# Side-chain swaps in a nanobody directed at an acyl carrier protein

The target, an acyl carrier protein from Rhodospirillales: MAFRASIKQFLVEEFMPDVSMGQIEDDFDLIANGVIDSLGLLKVIAWLESRHELSIDVMDMVPENFSSVGAINAYLNRAKQLTAA

The starting nanobody: QVQLQESGGGTVQPGGSLKLSCSAAPEFSDSLFLMGWFRQAPGQEREFVAGILWLIGRTYYADSVKGRFTISRDNAMNAVYLQMNSVKAEDTAVYYCAAWVLIYTESVRGLKIYWGQGTQVTVSS

Predicted starting complex, target first:
Amino acid sequence: MAFRASIKQFLVEEFMPDVSMGQIEDDFDLIANGVIDSLGLLKVIAWLESRHELSIDVMDMVPENFSSVGAINAYLNRAKQLTAA
Amino acid sequence: QVQLQESGGGTVQPGGSLKLSCSAAPEFSDSLFLMGWFRQAPGQEREFVAGILWLIGRTYYADSVKGRFTISRDNAMNAVYLQMNSVKAEDTAVYYCAAWVLIYTESVRGLKIYWGQGTQVTVSS
């Protein structure tokens, strides 16, 4: 749960400047609805790596990890749990 | 229907070189996010070898191939290449091309991963 607000803020600022953070549902598919294209996905990955000091493997670059706020949050929790353990 | 076509596999001596090629279907020209190579030896799990981010050309390599293999691309041909140098017996595997594609059809929307049929590379004396 810790990362949703920052994820939504990034998404609003980068992709949806006319939308407030509260309007973004956790399960809204950003890729399927065209909010995030190929360049957009690169921006999301770069932001995640910089903000959270991660190195995202090619194997983790799958739709279920990056398609929604909920998916990105779940990925971050898993990735940070591995580094904390 | 073939979306990725690999070629260039074969037999090579230890220490030798081989170049693999893979082309993506023309309809993917503006939708490619990443292309790369995986390999699978008998009885082993498929493993990542090398990848390239399509728009910016950033490359990724498995530790086992760094310094020996080079991935490159030809954007006009929708093609990716794997130059294999200084090959070793442990490089023997079926090599699979993979592509990450953003698809926006009425029936499919999102990021999809496509796999080639594979090409055999055998390192033997």

The site combines hydrophobic helical residues of the target (I31, L39, L41, L42, I45, V58, M59, P63) with small residues (A32, G34, S38), loop residues M61 and V62, and the acids D37, E49 and D57. At the outset, the binder's F33, V-shaped leucine side chains at 53 and 55, and the target's L42 form one cluster. Binder L34, F48 and Y60 gather around target V58, while CDR3 spans the surface from I31 to P63.

All structures and outcomes here come from prediction, with no binding measured. Numbering runs sequentially along each chain and follows no antibody scheme. Every swap is in the binder, and each variant is compared with the parent sequence, the best design up to that point.

## 1. L32D+Y104D+R109N

The model predicts that binding falls with L32D+Y104D+R109N. In the parent, L32 grazes target S38, R109 rests on A32, and Y104 lies against G34 while hydrogen-bonding to the backbone of I31 and I36. The variant cannot be placed reliably. Two new carboxylates may suit this acid-bearing surface poorly, but the swaps cannot be judged separately.

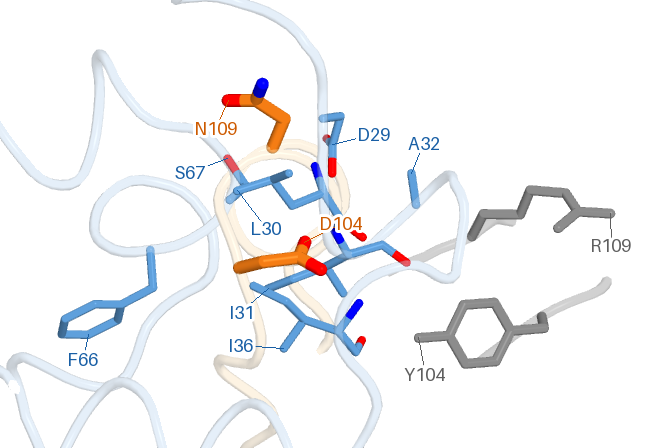
Y104D and R109N, laid onto the parent's pose near target I31, A32 and I36, with old side chains gray, new ones orange and target residues blue. The close-ups each come from a single predicted structure, whose polar contacts are dashed; only those that persist from model to model count as bonds in the text.

## 2. F33Y

With F33Y, the variant is expected to fall short of the parent in binding. F33 nestles among target S38, L41, L42 and I45, and adding one hydroxyl leaves the docking uncertain. This largely nonpolar spot probably offers the hydroxyl too little room or no partner to replace water.

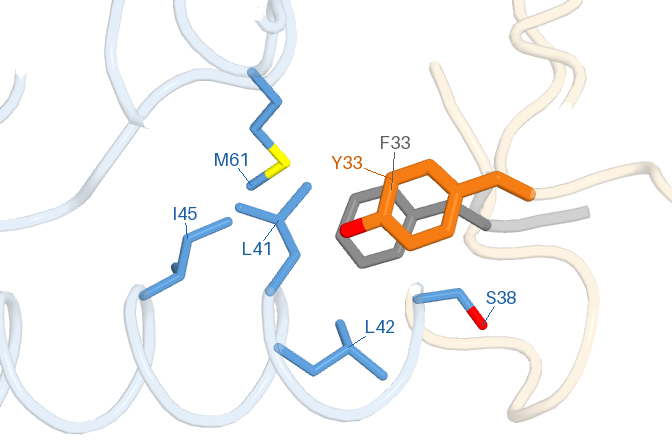
F33Y beside target S38, L41, L42 and I45.

## 3. L53V+L102F+K112I

L53V+L102F+K112I is predicted to make the binder more potent. L102 touches only target D37 and S38, whereas F102 also reaches I31 and L41. V53 keeps the contact with L42, and position 112 has no lasting contact in either form. Elsewhere, binder Y104 settles against I31 and F33 leaves I45. The ring's wider hydrophobic coverage is a plausible cause, though it is not isolated. All three swaps carry forward.

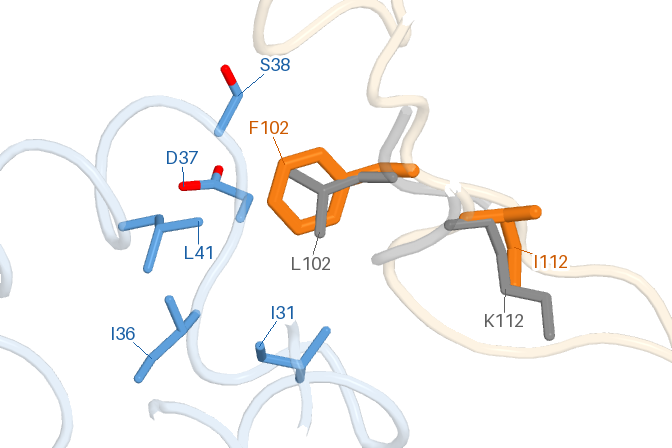
L102F and K112I, with target I31, D37, S38 and L41.

## 4. W100R+I103V+R109P

Modelled affinity is higher for W100R+I103V+R109P than for the parent. W100 lies on target V58 and hydrogen-bonds to the M61 backbone; R100 instead lies along V62 and P63, presumably using its aliphatic stem. P109 stays on A32 but lacks the hydrogen bond that R109 makes to its backbone in the parent. Position 103 remains off the interface, and binder L34 gains a contact with M61. Repacking may outweigh the lost hydrogen bonds, but no single swap can take the credit. This variant becomes the parent.

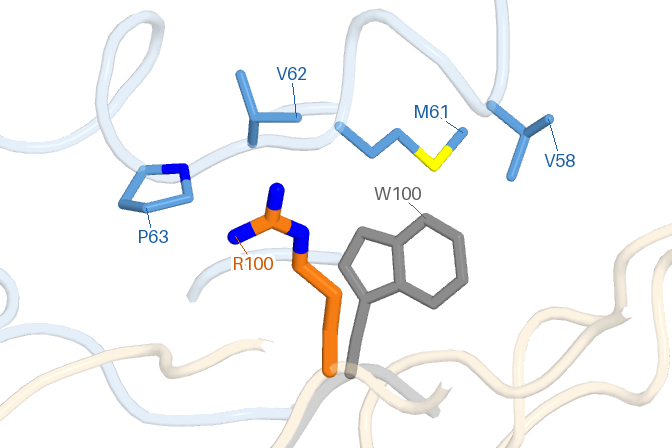
W100R near target V58, M61, V62 and P63.

## 5. L32V+Y60E+F102W

In the prediction, L32V+Y60E+F102W looks like a large step backward. The parent's L32 backbone hydrogen-bonds to target S38, Y60 covers V58, and F102 fits between I31 and L41. No dependable complex emerges for the variant. Glutamate brings charge to a hydrophobic contact and tryptophan may be too bulky, so several explanations are possible.

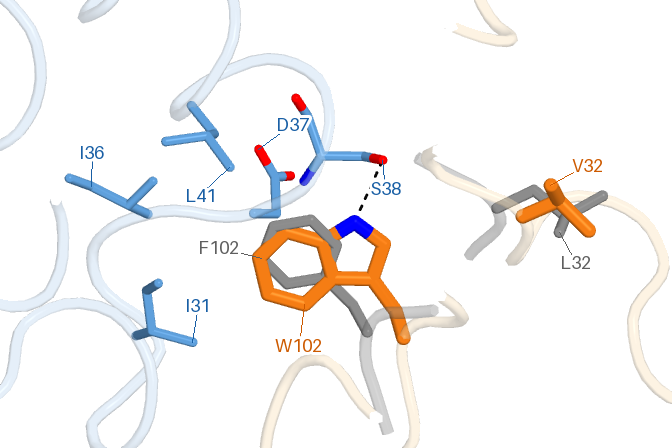
F102W and L32V, with target I31, D37, S38 and L41.

## 6. Y60M

Y60M appears to compromise predicted binding severely. Methionine retains tyrosine's contact with target V58 and adds one with D57, so the contacts alone do not explain the loss. A broad, rigid ring may cover V58 in a way that a flexible chain cannot.

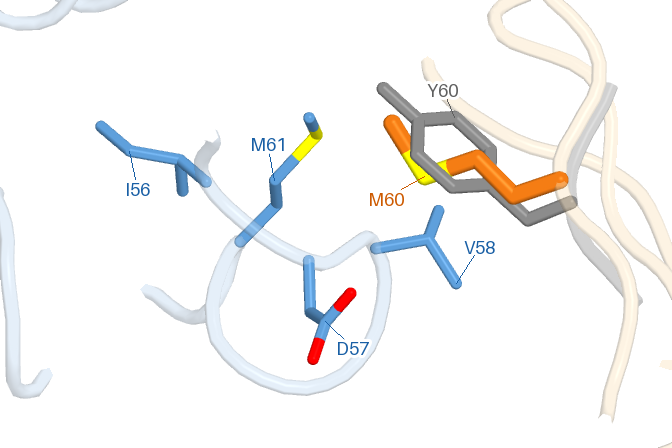
Y60M beside target D57, V58 and M61.

## 7. L34I+R58K+G110T

Computed binding drops sharply after L34I+R58K+G110T. In the parent, L34 touches target V58 and M61, binder R58 forms a salt bridge with E49, and G110 brushes I31. The variant's orientation is unresolved. Isoleucine and threonine both branch close to the backbone and could crowd their surroundings, while lysine preserves the charge.

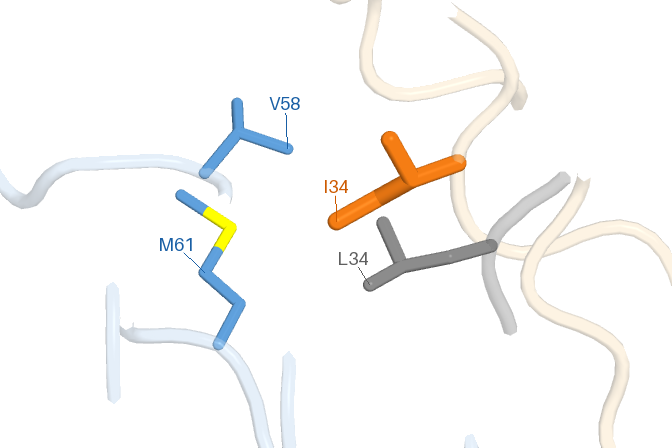
L34I beside target V58 and M61.

## 8. R58F

Given R58F, the binder is expected to bind far more weakly than the parent. Phenylalanine cannot form arginine's salt bridge with target E49, and the model finds no secure placement. An uncharged ring is probably a poor neighbor for this acid, although its shape could matter as much as the missing charge.

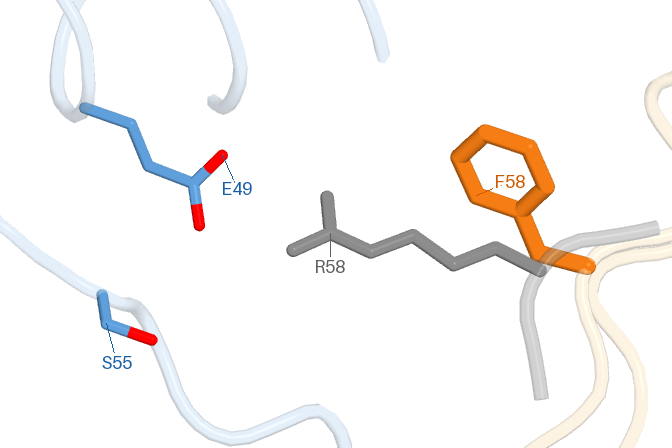
R58F near target E49 and S55.

## 9. R100K+F102L+L111Y

R100K+F102L+L111Y is predicted to render the binder much less potent. The swaps alter three CDR3 contacts: R100 with target V62 and P63, F102 with the patch around I31 and L41, and L111 with P63. The resulting pose is too uncertain to interpret. Less bulk at 102 and more at 111 may upset the loop's fit.

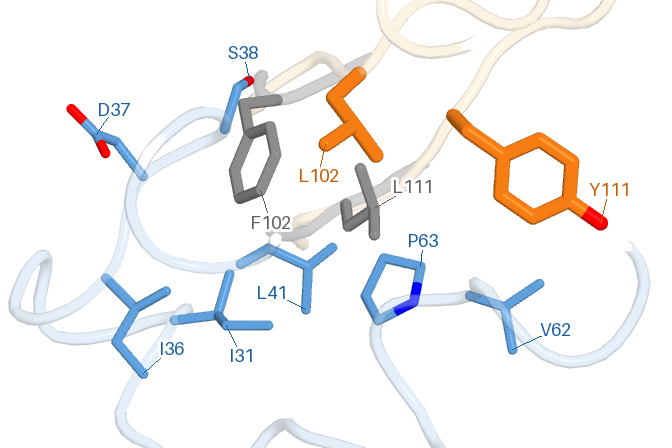
F102L and L111Y, with target I31, L41, V62 and P63.

## 10. P109N

For P109N, predicted affinity exceeds that of the parent. Both residues rest on target A32, so the contacts give no clear reason. Asparagine may relieve proline's constraint on the loop or sit more comfortably in water. The swap is retained, and it suggests that N109 was not itself the difficulty in variant 1.

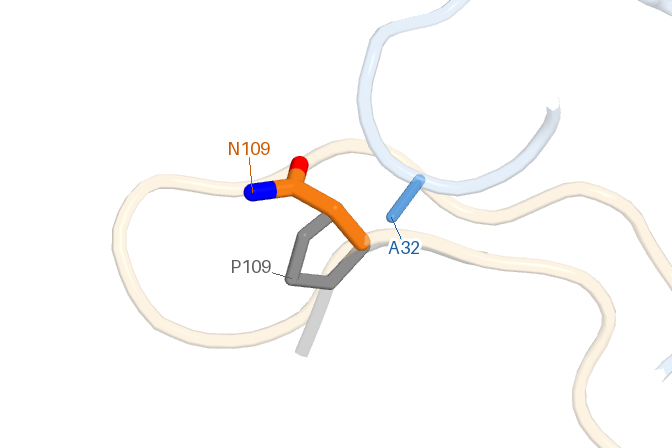
P109N beside target A32.

## 11. R58K

As modelled, R58K looks like a wash. In the current parent, binder R58 only skims target E49, and lysine makes no persistent contact. Binder Y104 also loses its packing against I31. A firm salt bridge thus seems dispensable here, and lysine is tolerated where phenylalanine, in an earlier parent, was not. The parent keeps R58.

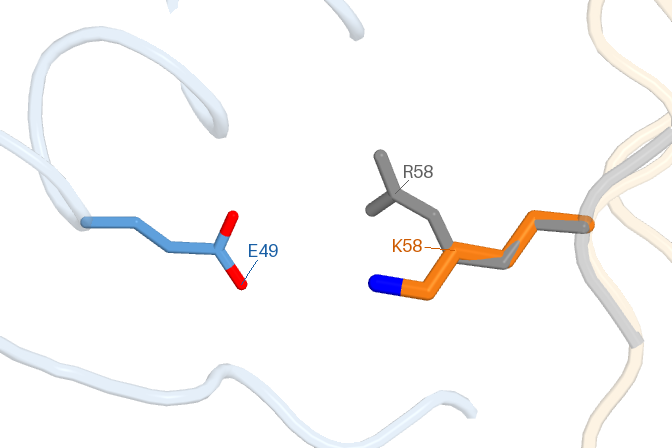
R58K near target E49.

## 12. L34V+Y60D+F102L

L34V+Y60D+F102L appears to weaken computed binding. V34 keeps target V58 but no longer reaches M61, and L102 keeps D37 and S38 but gives up I31 and L41. D60 still touches V58 and gains a hydrogen bond to its backbone, yet it puts negative charge close to D57.

The binder's framework residues F38 and F48 lose M59 and V58, respectively, and the L32 hydrogen bond to S38 disappears. New contacts from binder R58 to the I56 backbone and from R100 to P63 apparently cannot offset the thinner packing and likely repulsion.

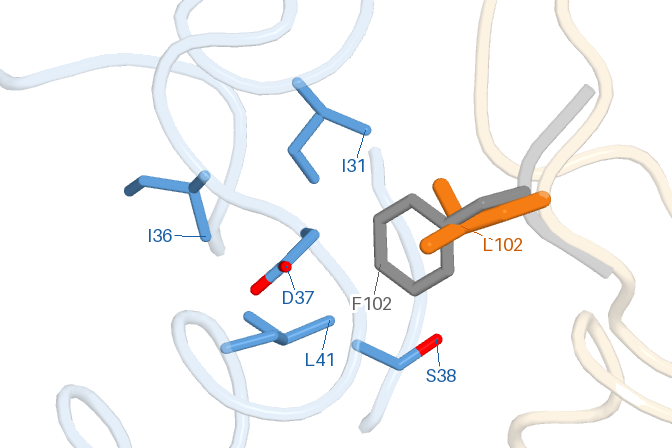
F102L with target I31, D37, S38 and L41.

## 13. L55E+Y60L+F102I

Per the model, binding declines steeply with L55E+Y60L+F102I. The parent's L55 lies against target S38, L39 and L42, where a carboxylate would probably be costly to bury. The other swaps remove the rings that cover V58 and the I31/L41 patch. Without a trustworthy structure for the variant, the loss cannot be apportioned.

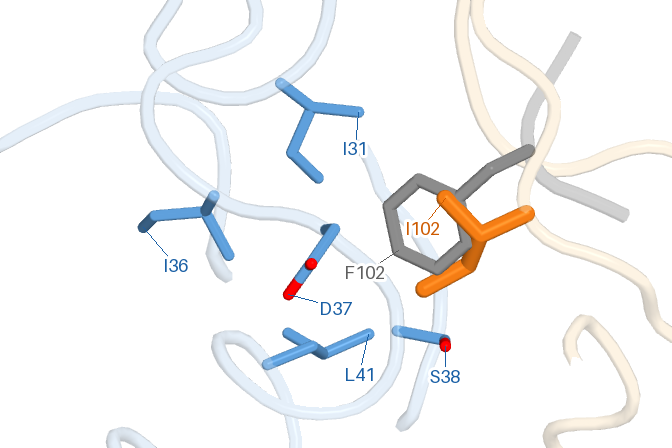
F102I with target I31, D37, S38 and L41.

## 14. Y60M+F102K+Y104N

With Y60M+F102K+Y104N, expected binding falls far short of the parent's. Three aromatic contacts are replaced, including that of Y104, which covers target I31, A32 and G34 and hydrogen-bonds to the I31 backbone. Lysine at 102 could in principle pair with D37, but no convincing arrangement is found. Y60M was already very costly alone, so little can be inferred about the other two swaps.

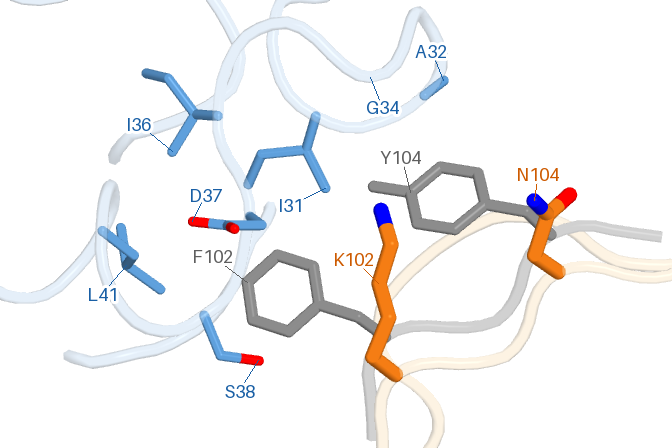
F102K and Y104N, with target I31, A32, G34, D37 and L41.

## 15. L32D+L34Q+F102L

L32D+L34Q+F102L may leave the binder far less potent, according to the prediction. The parent's L32 bonds to target S38 through its backbone, which aspartate could also do, but the swap adds a charge not far from D37. Glutamine puts a polar group where L34 meets V58 and M61, and leucine shrinks the side chain at 102. The model settles on no clear binding mode, leaving these explanations tentative.

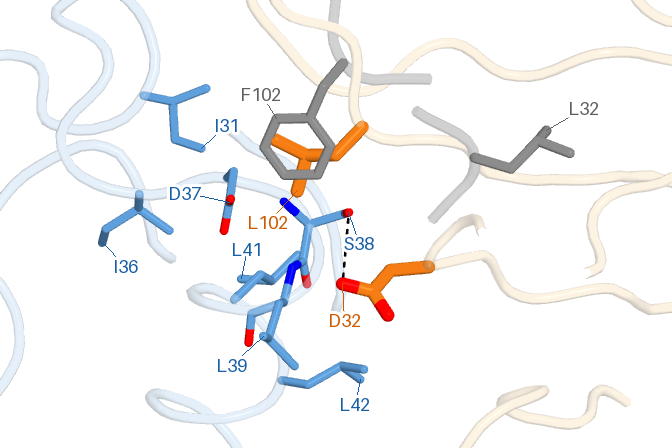
F102L and L32D, with target I31, D37, S38, L41 and L42.

## 16. Y60T+Y104H+L111V

Predicted affinity is far lower for Y60T+Y104H+L111V. T60 still touches target V58, and V111 adds I31 to its contact with P63. H104, however, keeps none of tyrosine's contacts with I31, A32 and G34.

Binder I56 gains L42 and N109 hydrogen-bonds to the A32 backbone, while L32 and L55 lose S38 and F48 loses V58. The interface appears to shift once both tyrosines are gone, though neither swap is isolated.

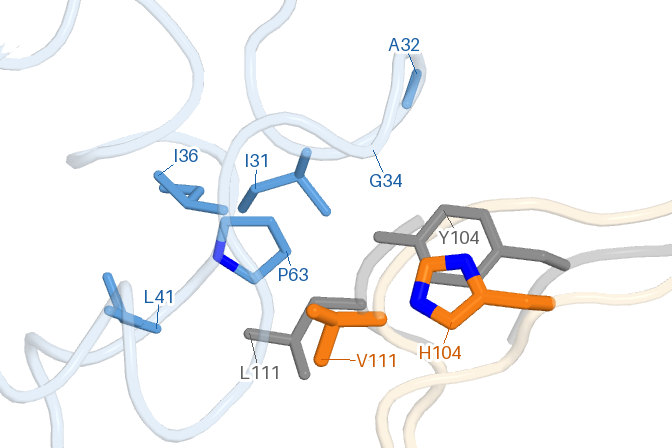
Y104H and L111V, with target I31, A32, G34 and P63.

## The resulting design

The best design is variant 10, which differs from the start by L53V+W100R+L102F+I103V+R109N+K112I. It is predicted to bind far better than the starting nanobody, and its interface is modelled with confidence.

Its sequence: QVQLQESGGGTVQPGGSLKLSCSAAPEFSDSLFLMGWFRQAPGQEREFVAGIVWLIGRTYYADSVKGRFTISRDNAMNAVYLQMNSVKAEDTAVYYCAARVFVYTESVNGLIIYWGQGTQVTVSS

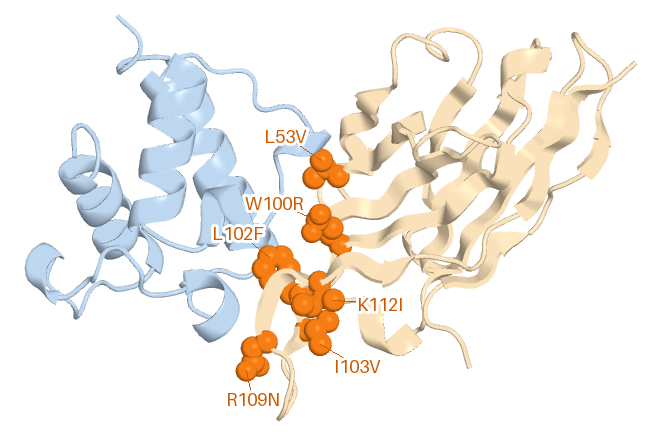
The final complex, with the target pale blue, the binder pale orange and side chains that differ from the start as orange spheres.

## What the target asks of a binder

The predictions favor broad hydrophobic coverage, much of it aromatic. Single swaps give the clearest evidence: phenylalanine is preferred to tyrosine at binder position 33, against target L41 and L42, and tyrosine to methionine at 60, against V58. Combined swaps also point to F102 across I31 and L41, and to Y104 over I31, A32 and G34 with a hydrogen bond to the target backbone.

Around these rings, the favored design uses nonpolar side chains: V53 and L55 on target L42, L34 on V58 and M61, framework F38 and F48 on M59, and L111 on P63. R100 lies along V62, and the L32 backbone bonds to S38. At the margins, the predictions prefer asparagine to proline at 109 and accept either arginine or lysine at 58.

The changes to avoid, as modelled, are a hydroxyl on the ring at 33, phenylalanine at 58 and loss of the ring at 60. Less certainly, because they occur only in combinations, the predictions also disfavor replacing F102 or Y104, shortening L34, and placing acidic side chains on the hydrophobic patches or close to target D57.